Student: The target is an antibiotic biosynthesis monooxygenase from Enterobacterales: MSEIKVVALIKAMPEHRAAVDKAVRAMVAPSRSEPGCIQYDLHEEQGHPGAFVFIERWTSEQALKEHMAMSYHDAFLAELEGKLVSLEVKKLTQL

The starting binder is a nanobody, numbered sequentially: QVQLQESGGGLVQPGGSLRLSCAASGRVYSIYAYSWFRQAPGKEREFVATASGILGRKFYADSVQGRFTVSRDNAKNTVYLQMNSLKPEDTAVYYCAIGLGYFDEILAAYWGQGTQVTVSS

Backbone model:
Amino acid sequence: MSEIKVVALIKAMPEHRAAVDKAVRAMVAPSRSEPGCIQYDLHEEQGHPGAFVFIERWTSEQALKEHMAMSYHDAFLAELEGKLVSLEVKKLTQL
Amino acid sequence: QVQLQESGGGLVQPGGSLRLSCAASGRVYSIYAYSWFRQAPGKEREFVATASGILGRKFYADSVQGRFTVSRDNAKNTVYLQMNSLKPEDTAVYYCAIGLGYFDEILAAYWGQGTQVTVSS
Repeated sequence: MSEIKVVALIKAMPEHRAAVDKAVRAMVAPSRSEPGCIQYDLHEEQGHPGAFVFIERWTSEQALKEHMAMSYHDAFLAELEGKLVSLEVKKLTQL
Repeated sequence: QVQLQESGGGLVQPGGSLRLSCAASGRVYSIYAYSWFRQAPGKEREFVATASGILGRKFYADSVQGRFTVSRDNAKNTVYLQMNSLKPEDTAVYYCAIGLGYFDEILAAYWGQGTQVTVSS
């Protein structure tokens, strides 16, 4: 199975933690409802308020591209604009 | 959406230098990373360099480390790839991409059409 595994690391600016928290939580249900979504789990890094982590698995690269093309994904990026210290998205290969 | 236009490719002798540009138009979020990839004839597309959107971090493939420099002008939505000490092995079509990832295996949302770089031996 050619699963795509992704980790997204999102660190909110302190003054924007509440807005970013709301935005990242809102992504979970719609993402999990996508046919190509195997796993879409939101975490907050222990000891670091506002440091969010998504752990994701997708059935294919096409499925991930479809996720990124969703209107709610674009709305999510628009909501995050100007509110982050950092954002990193990494595709992973299991060793 | 977003459109990417690469420029600056051409023919150069080994040891020479070339500067590529990639101008983005449309809705470009500051959180996007800009990346350069390349594809030589008969080979898979490979990562070259990336410039992170927020942190300004820069990452390079081992094969170009120390020779290539990526830079970004956020006011112009443009990324540059300065290529020094060019080798015949650097011959490829160079593509600009933007998306949420960086390094190799970037999750590119948009791709340019590519610009040819030829290093003649």

Tutor: Every structure and binding outcome here is a computational estimate, with nothing measured.

Student: How does R57Q look for binding?

Tutor: Unremarkable, with predicted binding about unchanged. R57, in the binder's CDR2, forms a salt bridge with target E88, while glutamine finds no lasting partner. The bridge seems dispensable, and the starting design remains the incumbent.

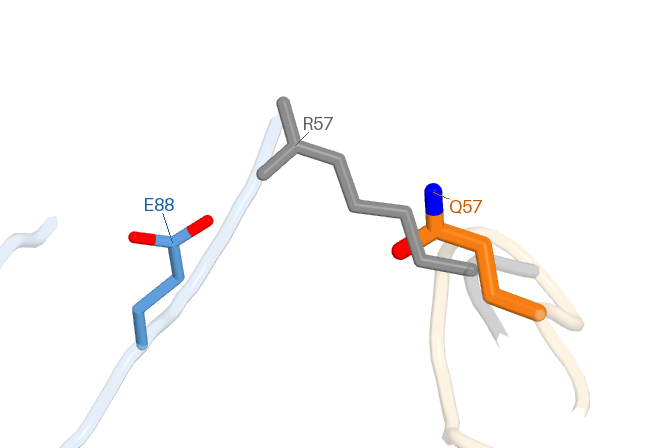
R57Q near target E88, with the old side chain gray, the new one orange and the target blue. Only one of the repeated predictions is pictured each time, with dashes for its possible hydrogen bonds; a bond that most other predictions lack is treated as absent in the text.

Student: Which way does L100R/L107I shift affinity?

Tutor: Sharply downward, the predictions say. These CDR3 leucines cover a hydrophobic patch, L100 against target L77 and V89, and L107 against L64, M68 and V89. The mutant has no reliable docked position. Burying arginine's charge is a plausible cause, though the isoleucine could contribute.

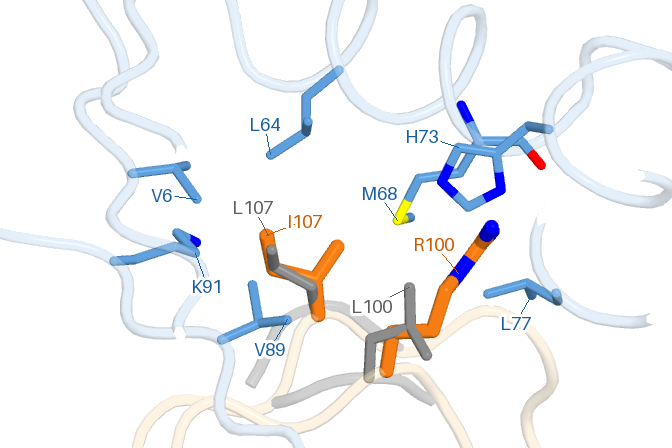
L100R/L107I overlaid on the earlier pose, with target L64, M68, L77 and V89.

Student: What does I54L/L55E do to affinity?

Tutor: It raises predicted affinity, and this mutant becomes the incumbent. In CDR2, position 54 still touches target L84 and S86, and position 55 still touches S86. E55 now sits near the like-charged target E88, as does binder D104 near target E61. These contacts don't explain the gain.

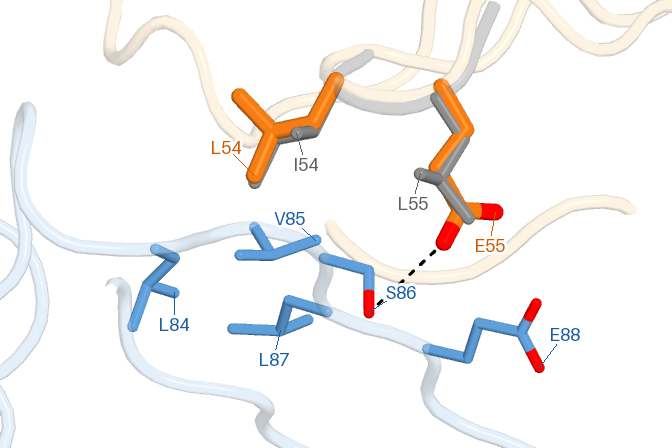
I54L/L55E beside target L84, S86 and E88.

Student: Is Y29W/L107G bad news for binding?

Tutor: Yes, very bad news in the model. In CDR1, tryptophan keeps tyrosine's packing against target L77, A78 and E81 but loses its hydrogen bonds to D74. Glycine at 107 gives up target L64 and V89 and only grazes M68. I suspect the uncovered hydrophobic patch, but the mutations aren't separated.

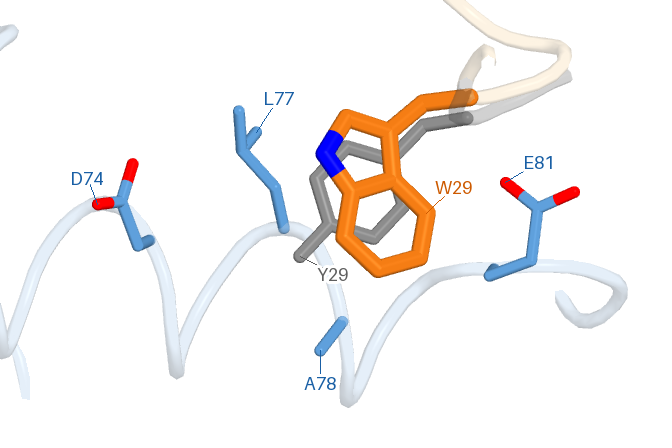
Y29W with target D74, L77, A78 and E81.

Student: Does G101P/D104Y strengthen or weaken the complex?

Tutor: It is predicted to weaken it. In CDR3, position 101 gains a backbone hydrogen bond with target V89, but tyrosine at 104 loses aspartate's salt bridge to K91. Binder E105 picks up that lysine, and L100 moves from target V89 to M68. Either mutation might be unsettling the loop.

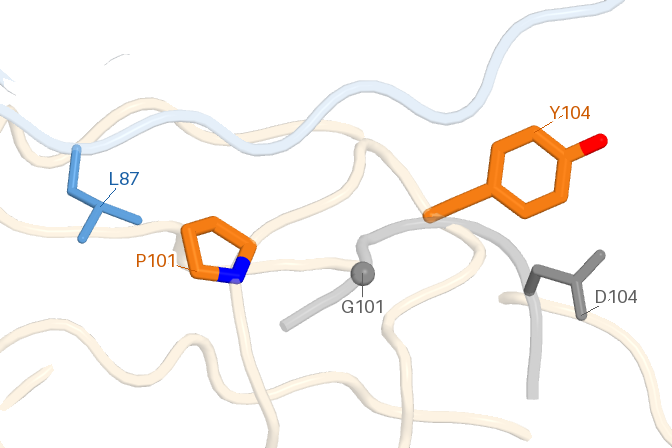
G101P/D104Y with target L87, the old binder overlaid on the new pose.

Student: How does Y29K/I31E look?

Tutor: Very poor; predicted binding deteriorates, and no trustworthy pose emerges. Binder Y29 and I31 both rest on target L77 in the incumbent. Putting two charges around that leucine probably spoils a contact that depends on excluding water.

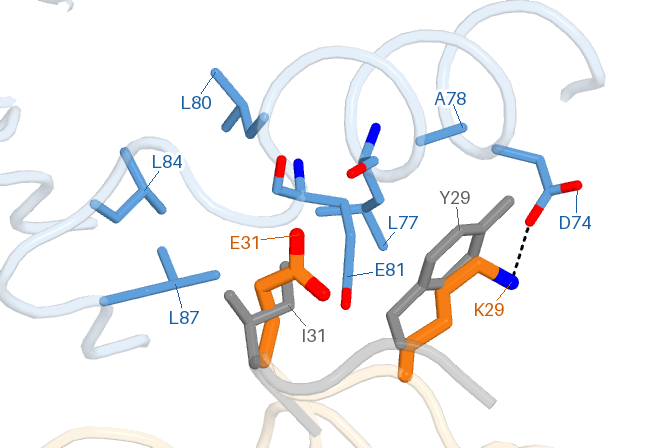
Y29K/I31E with target D74, L77, A78 and E81.

Student: Predict the direction for S30M/I31V.

Tutor: Neither direction; affinity likely holds. In CDR1, methionine keeps the backbone hydrogen bond to target E81 and replaces serine's other hydrogen bond with packing. Valine at 31 touches target L87 instead of L77. These look like even trades, and the incumbent stays.

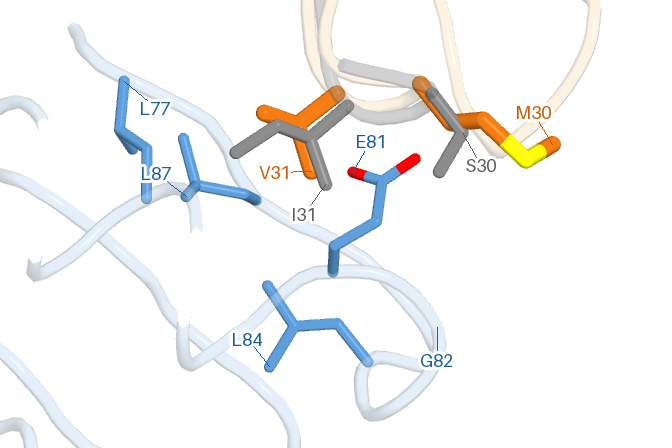
S30M/I31V with target L77, E81 and L87.

Student: What does I106V/L107F do to affinity?

Tutor: It raises it in the model, giving a new incumbent. Binder F107 keeps leucine's contacts with target L64, M68 and V89 and adds V6, K90 and K91. V106 adds L64 and K65 to its contact with E61, though binder L100 leaves V89. The ring plausibly fills the patch better, but either mutation could be helping.

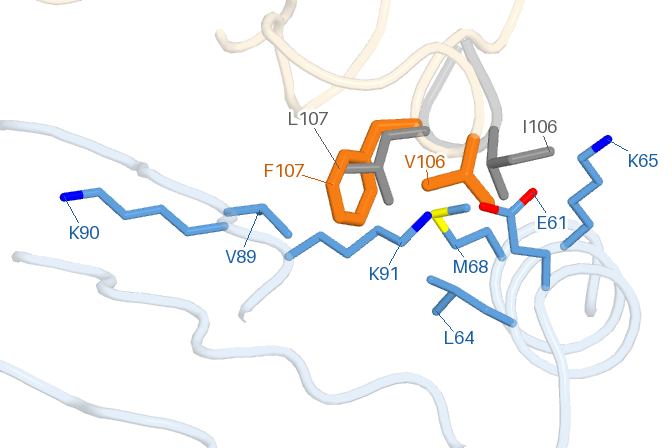
I106V/L107F among target E61, L64, K65, M68, V89 and K91.

Student: Is E55Q/Y102S bad news?

Tutor: No, predicted binding is neither better nor worse. Glutamine keeps the contact with target S86 and removes the like charge near E88. In CDR3, Y102 only brushes E88, and serine makes no lasting contact. Neither that charge nor that ring appears important, and the incumbent stands.

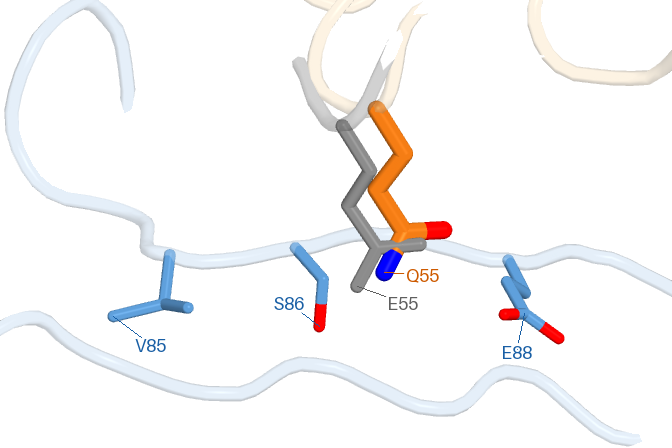
E55Q beside target V85, S86 and E88.

Student: Does Y29L strengthen or weaken the complex?

Tutor: It does neither, by prediction, so tyrosine stays. Leucine loses the hydrogen bond to target D74 and the contact with A78, but still lies against L77 and E81. Binder R27 also gains a salt bridge with E81. Nonpolar bulk may be enough at 29.

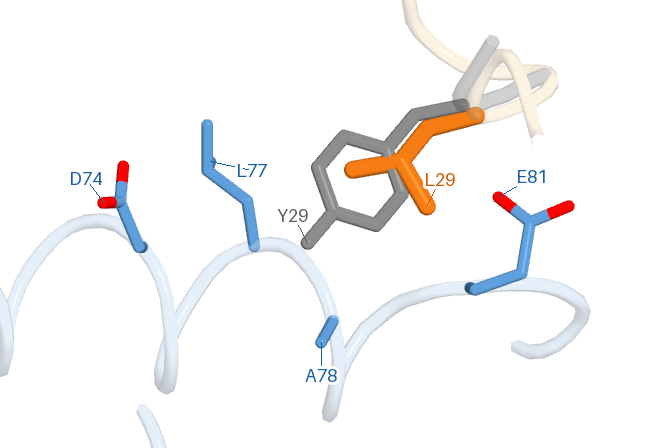
Y29L with target D74, L77, A78 and E81.

Student: How does I31F look for binding?

Tutor: Promising: predicted binding improves, and this is the new incumbent. Isoleucine touches only target L77, whereas phenylalanine reaches L77, L80, E81, L84 and L87. Binder L100 regains V89, while Y29 loses its hydrogen bond to D74. The lone mutation earns the credit, probably by filling a leucine-lined hollow between the target's helix and strand.

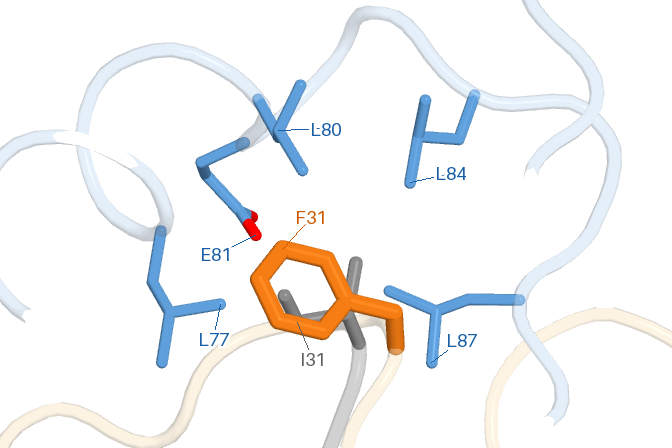
I31F among target L77, L80, E81, L84 and L87.

Student: Which way does Y29F move affinity?

Tutor: Neither way; it likely stays level, so the incumbent is kept. Both rings lie against target L77, A78 and E81. The tyrosine has no hydrogen bond to D74 in this incumbent, so its hydroxyl seems to offer little.

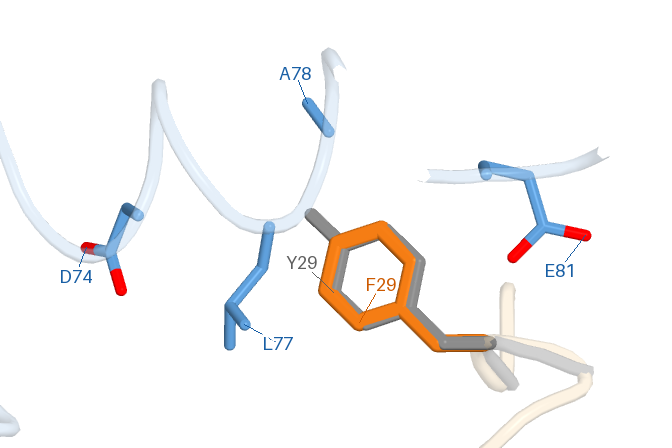
Y29F with target D74, L77, A78 and E81.

Student: What does L54I/G101I do to affinity?

Tutor: It lowers computed affinity. Position 54 keeps target L84, V85 and S86. I101 adds packing on M68 and V89, and binder R27 and Y29 regain bonds to D74. However, binder L100 loses contact with target L87, D104 its packing on K91, and V106 its contact with L64. Bulk at 101 may displace its neighbors, though L54I could also cost something.

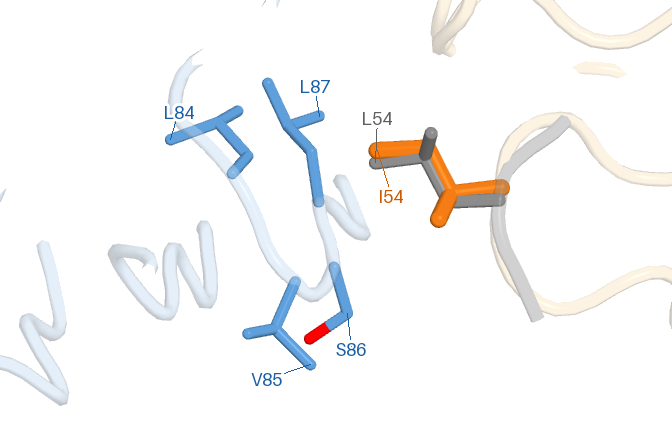
L54I beside target L84, V85, S86 and L87.

Student: Is L100S/F107D bad news?

Tutor: Yes, a large loss is predicted. Serine hardly reaches target L87 and V89 and leaves L77. Aspartate keeps only K91 of the ring's partners, and binder V106 loses L64 and K65. Small polar side chains presumably cannot cover this oily surface.

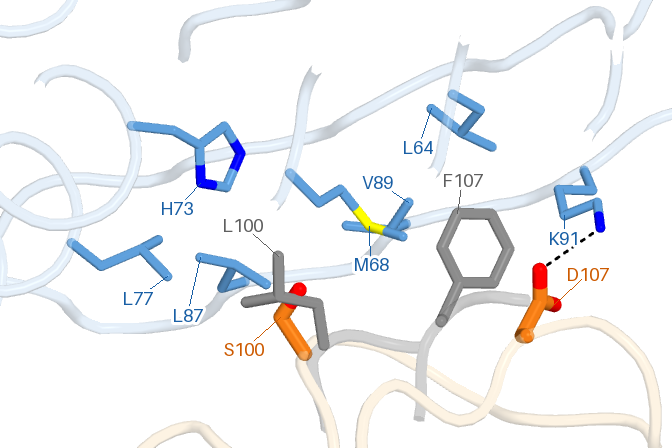
L100S/F107D with target L64, M68, L77, L87, V89 and K91.

Student: Does Y29S strengthen or weaken the complex?

Tutor: It weakens the modelled complex greatly. Serine leaves target L77 and A78 and just grazes E81, while binder L100 loses L87. Since leucine and phenylalanine are tolerated at 29, the need seems to be a sizeable hydrophobic side chain against the helix.

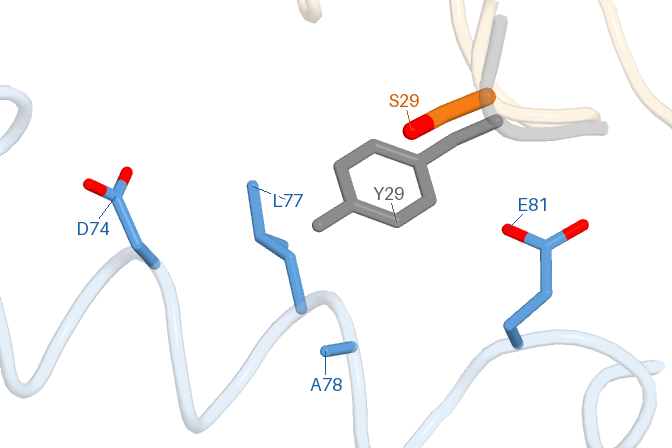
Y29S with target D74, L77, A78 and E81.

Student: How does E55S/F107L look?

Tutor: Poor; predicted binding deteriorates. Serine drops target S86, and leucine gives up V6, K90 and K91. Binder D104 also loses its salt bridge to K91. New bonds from R27 and Y29 to target D74, and L100's contact with M68, don't compensate. This fits a preference for phenylalanine at 107 without isolating it.

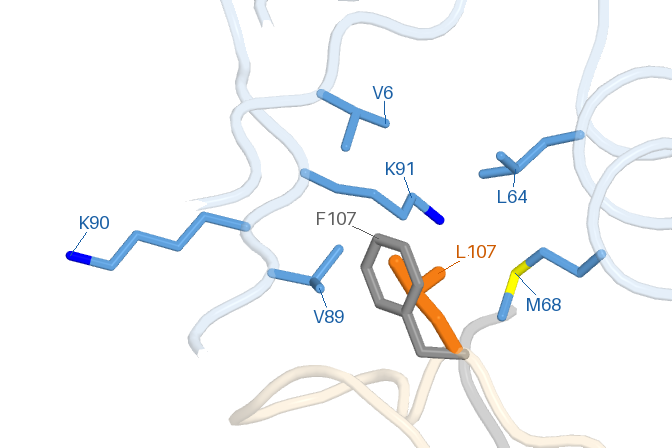
F107L with target V6, L64, M68, V89, K90 and K91.

Student: Predict the direction for G101Y.

Tutor: Downward; affinity likely drops. Glycine scarcely touches target V89, and tyrosine lies against V89, K90 and K91. But binder F107 loses V6 and V89, and V106 loses L64. The new ring appears to crowd out better contacts, consistent with both other mutants that replace this glycine.

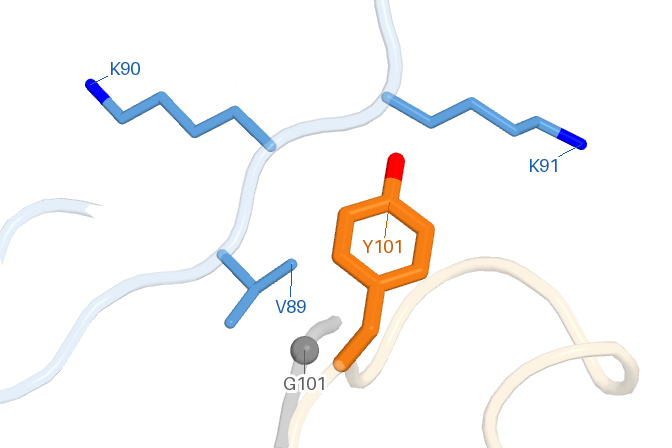
G101Y beside target V89, K90 and K91.

Student: Which design comes out best overall?

Tutor: The incumbent carrying I31F/I54L/L55E/I106V/L107F, predicted to bind far better than the start, with a confidently modelled interface: QVQLQESGGGLVQPGGSLRLSCAASGRVYSFYAYSWFRQAPGKEREFVATASGLEGRKFYADSVQGRFTVSRDNAKNTVYLQMNSLKPEDTAVYYCAIGLGYFDEVFAAYWGQGTQVTVSS

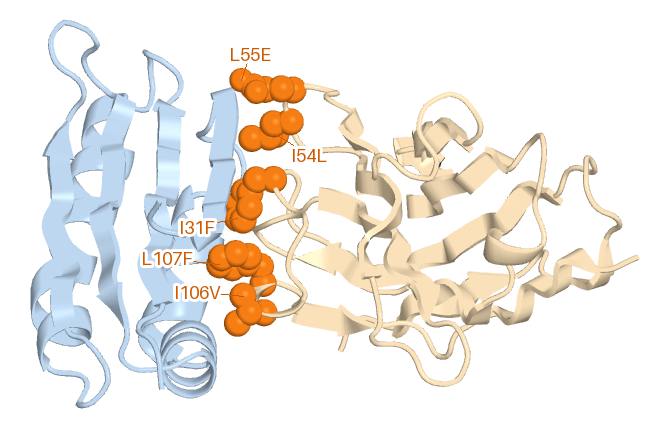
The final complex, with the target pale blue, the binder pale orange and the side chains that differ from the start as orange spheres.

Student: What does this target want from a binder?

Tutor: The predictions favor hydrophobic coverage of its helices and neighboring strand. In CDR1, that means phenylalanine at 31 among target L77, L80, L84 and L87, and tyrosine, phenylalanine or leucine at 29. In CDR3, they favor L100 over target L77, L87 and V89, and the V106/F107 pair over L64, M68 and V89, with glycine kept at 101. In CDR2, L54 with E55 is favored as a pair, for unclear reasons.

Polar contacts seem more negotiable. The bonds to target D74 and E88 can go with little predicted cost, although both mutants that lose binder D104's bridge to K91 fare worse. The predictions argue against charged or very small side chains at 29, 100 and 107, charge at 31, and bulk at 101, though much of that evidence comes from paired mutations.